A methionine sits on a helix of our target, a transposase IS200-like domain-containing protein from the Terrabacteria group. Its flexible, oily side chain lies in a hydrophobic patch bordered by lysines, and our binder, a nanobody, starts out draped across it.

Target sequence: MARKARRVELEGVYHIRQFGSSSRKLFESKEDKFKFLELIKASKKKYGYKLYAYCLENDNAYHLVVYANGSDLSKIMKSLNIAYAMYIKSDQPIFKDRYKSVLIEDECVFERICEEIRCNKVNGSCFNSEIDICDHDNPFHAACKLCLKTTKEALERLEQIACAKSLKTHDLIKDKSLRNQLIVDFRKNSILSLKELGELFGGLSESSVCKILKLEK

Starting nanobody: EVQLVESGGGLVQPGGSLRLSCAASGSLFGNGDFAWYRQAPGKGRELVAGILDDDDTIYADSVKGRFTISRDNAKNTLYLQMNSLRPEDTAVYYCAFVYDDDDDGDYEIYWGQGTLVTVSS

In silico complex, binder last:
């Protein structure tokens, strides 16, 4: 039976969790852990995402805090996991289930989750390599801006997202599923009025924006 | 069903070159994730090189710069170009298809029969 498809995760900072199977540990050596970090570094270069924290937990799970930066999170995770599965080779399952992702909604939650991941002392969460793979900016800081204050800022961000997908802004908003997801994300990350959001996303009425926000929760 | 048939193995002197081929059956070749593995006598199978459905590649550290994985979607054929061969490259080489089981989030590997490469003076 096929699983329900994930929503496309284009913006925001996500806490990712991937568990290994019960039949073998995901990381059986320091070499495995180092290889996984090498794969993350290559993946970051390929997709352009940002990584703020990681933990290789109990030798059988990993945690990442990721800003997808306009790339498709599911493609990033598939590529990373397949590359690691190839390295491990398999007569046995290596993952328990698909990865879990949870949106980090604000800076306070971001700081708490990153600290919890970094301080997980039992599981090699502080695995230190000479390769620095984490980004050190703050995705919720005004200079790194997820909080949009004006329609000009919101339009610039929308154009940035469209460019990352090789689309025009107009074409981006024509996809109703994607448009509605972006409306929800922009509401969370701006102080724009519902009227202003409607104008940004193709001239939607205030009542249409309200309906979208209620149904997409 | 995916069937994989390797060819191109043989005896070669150290420093020599060899190109392995893997003919894959099925309509999924251009969208699949494939790899070459090897198994030396008395050892387990290990990754040599992988190629993802978007043509991104990975290599074992021991072969970086010497081996090149590639594929020809028109011929449904996977290749491994092996240069600067060393005696420690002696192994049975296996073509593999890496299948993503969407239901469980896990991956399965389907193997070919293998082709022997011997690097000896």
């Amino acid at each position: 039976m096929a699983r329900k498809a994930r929503r496309v995760e284009l913006e925001g900072v996500y806490h990712i969790r991937q568990f290994g199977s019960s039949s073998r540990k995901l990381f059986e050596s320091k070499e495995d852990k180092f290889k996984f970090l090498e794969l993350i570094k290559a993946s970051k270069k390929k997709y352009g995402y940002k990584l703020y924290a990681y933990c290789l937990e109990n030798d059988n799970a990993y945690h990442l805090v990721v800003y997808a930066n306009g790339s498709d999170l599911s493609k990033i995770m598939k590529s990373l996991n397949i590359a690691y599965a190839m390295y491990i080779k398999s007569d046995q399952p290596i993952f328990k289930d698909r990865y879990k992702s949870v949106l980090i909604e604000d800076e306070c939650v971001f700081e708490r989750i990153c600290e919890e991941i970094r301080c997980n002392k039992v599981n090699g969460s502080c695995f230190n390599s000479e390769i620095d793979i984490c980004d050190h900016d703050n995705p919720f800081h005004a200079a790194c801006k997820l909080c949009l204050k004006t329609t000009k800022e919101a339009l610039e961000r929308l154009e940035q997202i469209a460019c990352a997908k090789s689309l025009k802004t107009h074409d981006l908003i024509k996809d109703k599923s994607l448009r509605n997801q972006l409306i929800v994300d922009f509401r969370k990350n701006s102080i724009l009025s519902l009227k202003e959001l409607g104008e940004l996303f193709g001239g939607l009425s205030e009542s249409s924006v309200c309906k979208i926000l209620k149904l997409e929760k | 069903e995916v069937q994989l048939v390797e060819s191109g193995g043989g005896l070669v002197q150290p420093g020599g070159s060899l190109r392995l081929s893997c003919a894959a059956s099925g309509s999924l070749f251009g969208n699949g994730d494939f790899a070459w593995y090897r198994q030396a006598p008395g050892k387990g199978r290990e990754l040599v090189a992988g190629i993802l459905d978007d043509d991104d590649t990975i290599y074992a550290d021991s072969v970086k710069g010497r081996f090149t994985i590639s594929r020809d979607n028109a011929k449904n054929t996977l290749y491994l170009q092996m240069n600067s061969l060393r005696p420690e490259d002696t192994a049975v080489y296996y073509c593999a298809f890496v299948y993503d089981d969407d239901d469980d989030g896990d991956y399965e590997i389907y193997w070919g029969q293998g082709t022997l490469v011997t690097v000896s003076s």

Every structure and binding effect described here is a computed prediction; none is measured. Numbering runs sequentially along each chain, without an antibody scheme.

That methionine, target Met86, meets the binder's framework residues Tyr37 and Leu47, along with Leu52 and Val98 from the binding loops CDR2 and CDR3. Each candidate below modifies the best design so far, the current lead.

## Candidate 1: positions 58 and 100

We begin with p.Ile58Val and p.Asp100Gln. In CDR2, Ile58 rests on target Ala83, while CDR3's Asp100 grazes target Lys78.

Introduced into this binder, the pair is a predicted setback for binding. No reliable pose emerges to explain why, and the starting design stays.

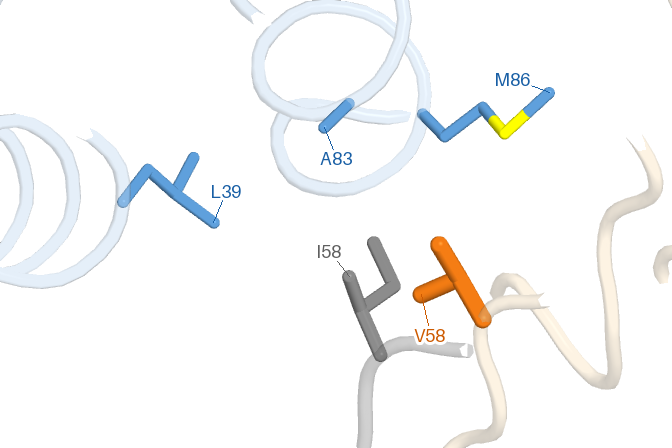
The p.Ile58Val site, with the old side chain gray, the new one orange, and target Leu39, Ala83 and Met86 blue. Here and below, any dashes link polar atoms that lie close in one sampled model; the text goes by what most predictions agree on, which may be fewer bonds.

## Candidate 2: position 109

The substitution p.Ile109Arg replaces a CDR3 isoleucine that leans on target Ser90.

With it in place, the target is predicted to be engaged better than by the current lead, so it is kept. Arg109 hydrogen-bonds to the backbone of target Ala85. Elsewhere, binder Asp103 gains a salt bridge to target Arg98, and binder Tyr37 stops packing against Met86. A long hydrogen-bond donor probably suits this spot near the helix's end, where backbone carbonyls tend to be available.

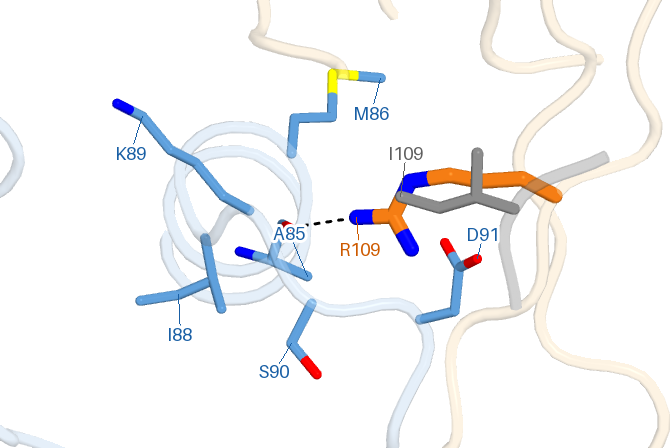
The p.Ile109Arg site beside target Ala85, Lys89 and Ser90.

## Candidate 3: positions 104 and 109

Next come p.Asp104Tyr and p.Arg109Val. CDR3's Asp104 skims target Arg3 and the loop from Phe95 to Arg98, and Arg109 holds its bond to Ala85.

The binder bearing both is predicted to stick far worse than the current lead, and has no dependable pose. Valine cannot supply arginine's side-chain hydrogen bond, though either substitution could be responsible.

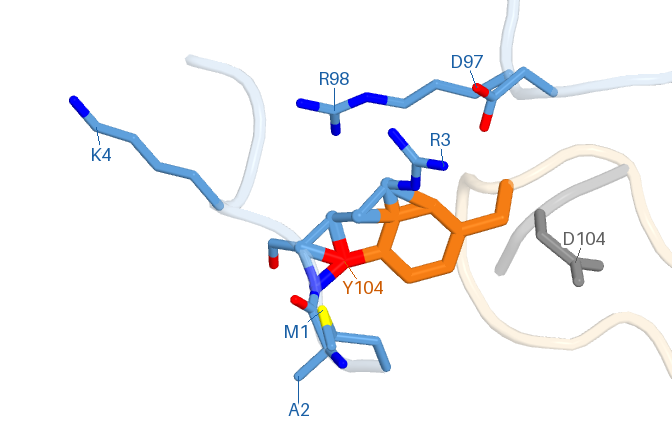
The p.Asp104Tyr site with target Arg3, Asp97 and Arg98.

## Candidate 4: positions 100 and 105

Here CDR3 receives p.Asp100Ala and p.Gly105Thr. Asp100 has no lasting target contact, and Gly105 only brushes target Phe95, Asp97 and Arg98.

The way I read the prediction, this is a gain for binding, and both carry forward. Thr105 forms backbone-to-backbone hydrogen bonds with target Ile94 and Phe95 and nestles against Phe95 and Asp97. Ala100 finds no steady partner, and binder Asp33 and Asp53 lose salt bridges to target Lys78. Threonine favors extended backbones and may steady the pairing, but its effect is not isolated.

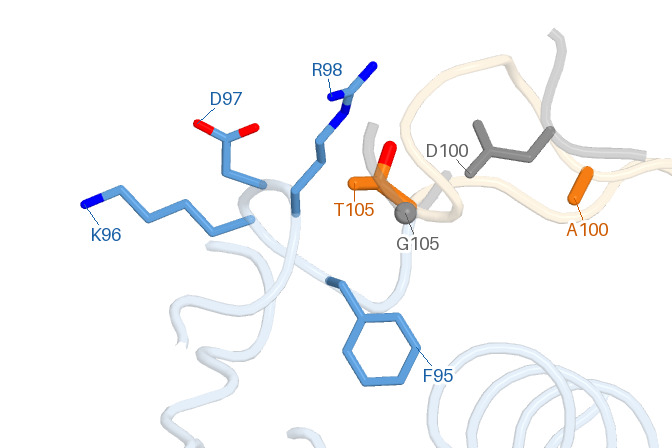
The p.Gly105Thr and p.Asp100Ala sites with target Phe95 through Arg98.

## Candidate 5: positions 51, 107 and 109

This candidate combines p.Ile51Ala, p.Tyr107Leu and p.Arg109Gly. CDR2's Ile51 just reaches target Met86, and CDR3's Tyr107 lies across target Ile82, Ala85, Ile94 and Phe95. Arg109 now bonds to the target backbone at Ala85 and Ser90 and leans on Lys89.

Try all three, and modelled binding drops sharply. No pose is trustworthy, but shrinking two well-connected side chains is a plausible cause.

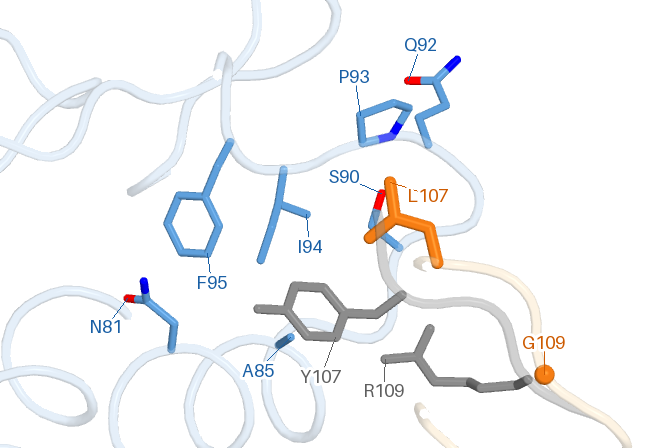
The p.Tyr107Leu and p.Arg109Gly sites, overlaid on the earlier design's pose, with target Ala85, Ser90, Ile94 and Phe95.

## Candidate 6: position 104

On its own, p.Asp104Gly removes a side chain now in slight contact with target Lys78 and Phe95.

The mutant is expected to bind far less avidly than the current lead. Gly104 makes only glancing contacts, and the pose shifts. Some contacts form, including binder Ala35 against Met86, but binder Tyr59 loses its hydrogen bond to target Lys35, and binder Asp103 its salt bridge to target Arg3. Glycine may loosen this version of the loop.

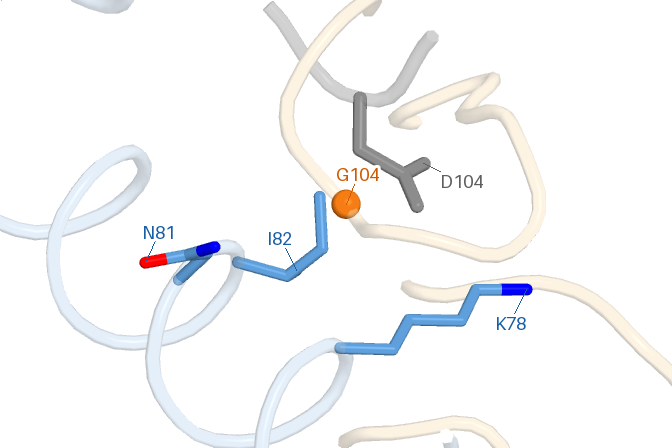
The p.Asp104Gly site near target Lys78, Asn81 and Ile82.

## Candidate 7: positions 107 and 109

Now p.Tyr107Leu joins p.Arg109Tyr. Tyr107 spans the target's helix and neighboring loop, while Arg109 bonds to target Ala85 and Ser90.

Introduced together, they are a large setback for predicted binding. Leu107 touches the helix but misses target Ile94 and Phe95, and binder Thr105 loses its backbone bonds to both. Tyr109 merely rests on target Lys89. Giving up hydrogen bonds in both places may be the cost.

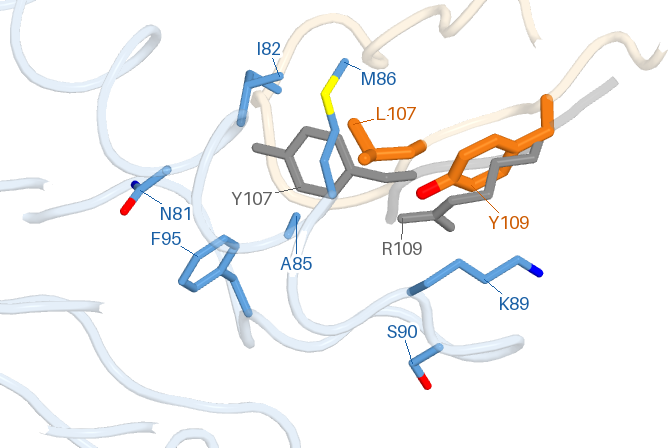
The p.Tyr107Leu and p.Arg109Tyr sites with target Ile82, Ala85, Lys89 and Phe95.

## Candidate 8: positions 52 and 104

The substitutions are p.Leu52Ile and p.Asp104Ile. Leu52 sits against target Met86, and Asp104 grazes target Lys78 and Phe95.

With both in place, the target is engaged worse than by the current lead in the model. Yet Ile52 adds packing against target Ser79, Ile82 and Ala83, and Ile104 against Asn81, Ile82 and Phe95. Polar losses may outweigh this: binder Asp54 gives up its salt bridge to target Lys46, and binder Thr105 its bond to Ile94.

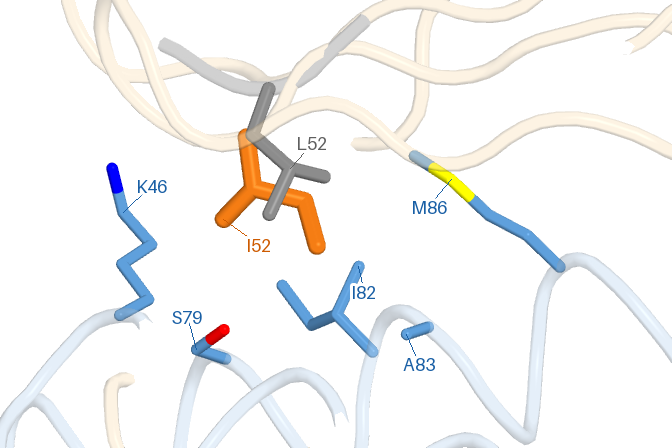
The p.Leu52Ile site among target Ser79, Ile82, Ala83 and Met86.

## Candidate 9: position 107

With p.Tyr107Phe, only a hydroxyl leaves the ring that covers target Ile82, Ala85, Ile94 and Phe95.

The binder bearing it is predicted to stick far worse than the current lead. Phe107 retains those partners and adds target Asn81, while binder Trp111 loses contact with target Lys89. These contacts do not explain so large a drop.

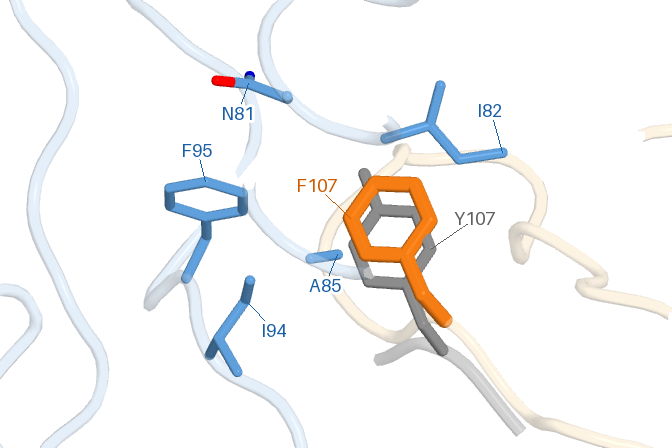
The p.Tyr107Phe site with target Asn81, Ile82, Ala85, Ile94 and Phe95.

## Candidate 10: positions 103 and 107

Here p.Asp103Tyr accompanies p.Tyr107Leu. CDR3's Asp103 forms salt bridges with target Arg3 and Arg98, close to the like-charged Asp97. Tyr107 still spans the target's helix and loop.

As I see it, this is a heavy predicted loss for binding. Removing both charge pairing and aromatic packing could account for it, but there is no reliable pose to check.

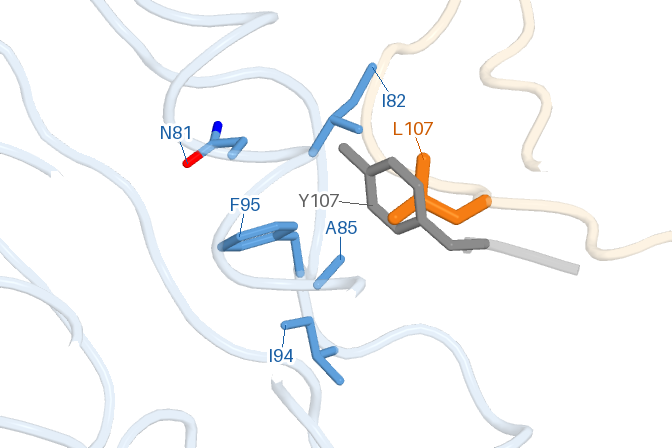
The p.Tyr107Leu site with target Ile82, Ala85, Ile94 and Phe95.

## Candidate 11: positions 56, 58 and 102

This set is p.Asp56Ile, p.Ile58Val and p.Asp102Glu. In CDR2, Asp56 forms a salt bridge with target Lys46, and Ile58 touches target Ala83. CDR3's Asp102 brushes target Arg98.

Try these together, and modelled binding rises, making this the current lead. Ile56 lies against target Ser43 and Lys46, Val58 against Leu39 and Ala83, and Glu102 against Arg3. Binder Asp54 trades its Lys46 salt bridge for hydrogen bonds with target Lys46 and Tyr47.

Lysine's hydrocarbon stem offers a packing surface, which isoleucine may exploit. No single substitution can take the credit, and Val58 also appeared in the unsuccessful first candidate.

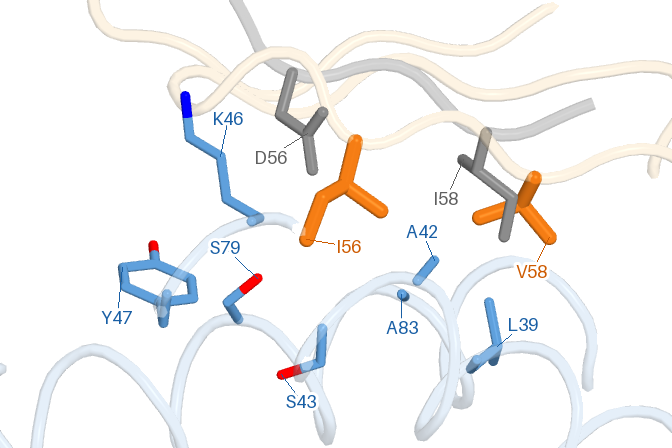
The p.Ile58Val and p.Asp56Ile sites with target Leu39, Ser43, Lys46 and Ala83.

## Candidate 12: positions 33, 58 and 59

Next are p.Asp33Tyr, p.Val58Ile and p.Tyr59Gln. CDR1's Asp33 touches target Ile82, Val58 meets target Leu39 and Ala83, and Tyr59 makes a backbone hydrogen bond with target Lys35.

This mutant is expected to bind much less avidly than the current lead. Tyr33 adds contact with Met86, Gln59 preserves the backbone bond, and Ile58 loses Leu39. That loss may contribute, though it hardly explains the size of the decline.

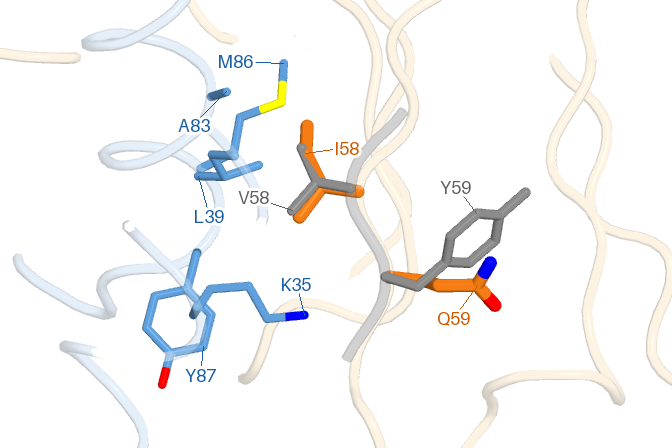
The p.Val58Ile and p.Tyr59Gln sites near target Lys35, Leu39 and Ala83.

## Candidate 13: positions 50, 54 and 59

CDR2 takes p.Gly50Met, p.Asp54Phe and p.Tyr59Phe. Gly50 skims target Met86, Asp54 hydrogen-bonds with target Lys46, Tyr47 and Ser79, and Tyr59 with target Lys35.

Introduced into this binder, the trio is a major predicted setback, with no convincing pose. Crowding near Met86 and the removal of Asp54's polar side chain are both possible causes.

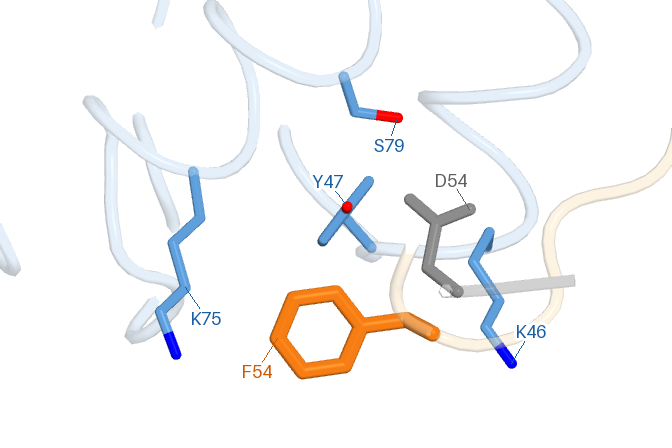
The p.Asp54Phe site with target Lys46, Tyr47, Lys75 and Ser79.

## Candidate 14: positions 103, 104 and 107

Now p.Asp103Tyr, p.Asp104Gly and p.Tyr107Leu come together. Asp103 pairs with target Arg3, Asp104 grazes target Lys78 and Phe95, and Tyr107 covers target Ile82, Ala85, Ile94 and Phe95.

With these in place, the target is predicted to be engaged about as well as by the current lead, which stays. Tyr103 hydrogen-bonds with target Asn81 and Arg98 and lies against Arg98 and Tyr99. This may offset the loss of Ile94 and Phe95 as packing partners for Leu107 and backbone partners for Thr105. Gly104 remains in light contact.

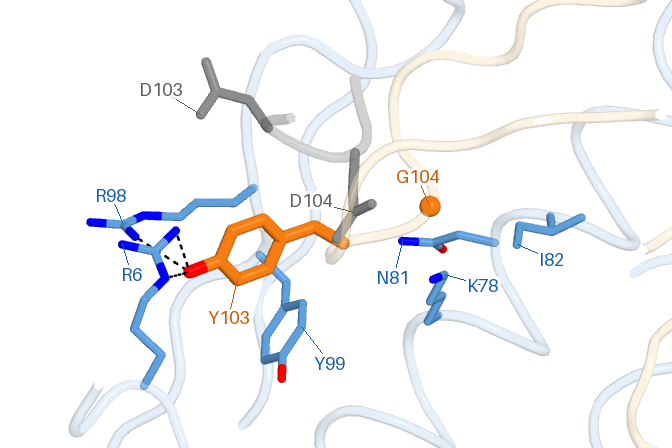
The p.Asp103Tyr and p.Asp104Gly sites, with the old binder overlaid on the new pose, near target Asn81, Arg98 and Tyr99.

## Candidate 15: positions 103 and 107 again

The pair p.Asp103Tyr and p.Tyr107Leu returns on the updated lead, replacing the partner of target Arg3 and the ring beside target Phe95.

The binder bearing them is predicted to stick about as well as the current lead, which is retained. Tyr103 rests on target Arg98, and Leu107 on target Ile82, Ala85 and Met86. The same pair fares far worse in candidate 10, so the intervening substitutions seem to change what CDR3 tolerates.

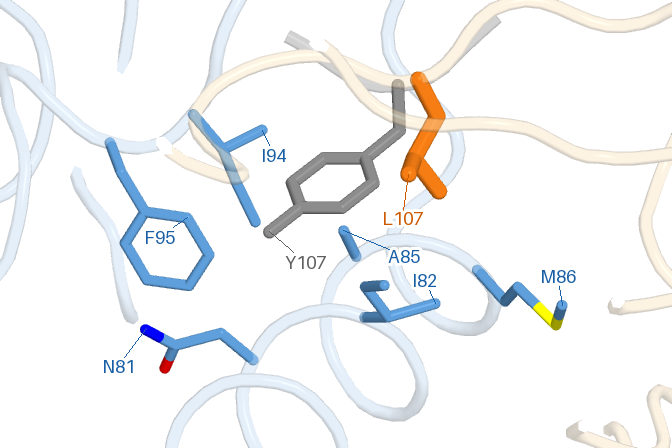
The p.Tyr107Leu site with target Ile82, Ala85, Met86 and Phe95.

## Candidate 16: positions 56 and 100

Here we have p.Ile56Pro and p.Ala100Arg. Ile56 lies against target Ser43 and Lys46, while Ala100 has no consistent partner.

The way I read the model, this is a large loss for binding. Arg100 reaches target Lys78 and Ile82, but Pro56 loses Ser43, and binder Asp54 loses its Tyr47 packing and Ser79 hydrogen bond. Proline may distort CDR2, or arginine may sit poorly beside a lysine.

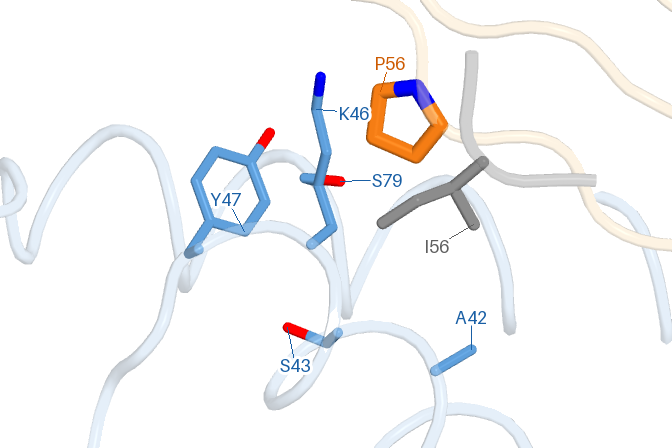
The p.Ile56Pro site with target Ser43, Lys46, Tyr47 and Ser79.

## What this target wants

The best design is candidate 11, predicted to bind far better than the start. It carries p.Asp56Ile, p.Ile58Val, p.Asp100Ala, p.Asp102Glu, p.Gly105Thr and p.Ile109Arg.

Final nanobody: EVQLVESGGGLVQPGGSLRLSCAASGSLFGNGDFAWYRQAPGKGRELVAGILDDDITVYADSVKGRFTISRDNAKNTLYLQMNSLRPEDTAVYYCAFVYADEDDTDYERYWGQGTLVTVSS

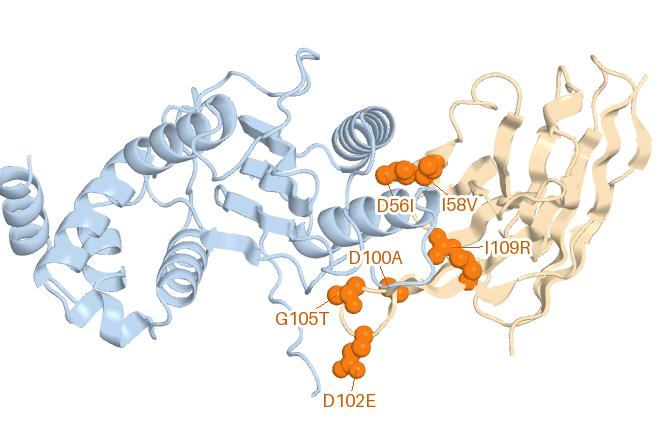
The final complex, with the target pale blue, the binder pale orange and the substituted side chains as orange spheres.

The predictions favor a hydrophobic center, with binder Leu47, Leu52 and Val98 around target Met86, extended by Ile56 and Val58 toward target Lys46 and Leu39. Around it they favor polar anchors: Asp54 at target Tyr47 and Ser79, acidic side chains near target Arg3, and arginine at 109 donating to the backbone of target Ala85. That arginine is the only gain isolated by a single substitution. Along the target's Ile94–Phe95 loop, they favor Thr105 for backbone pairing and Tyr107 for packing.

They disfavor phenylalanine at 107 and, on its own, glycine at 104. Combinations that replace Arg109, put proline at 56, or add bulk at 50 and 54 also fare poorly. Leucine at 107 breaks even only alongside Tyr103 in the final background, so the predictions favor keeping tyrosine at 107 and preserving the surrounding hydrogen bonds when adding hydrophobic contact.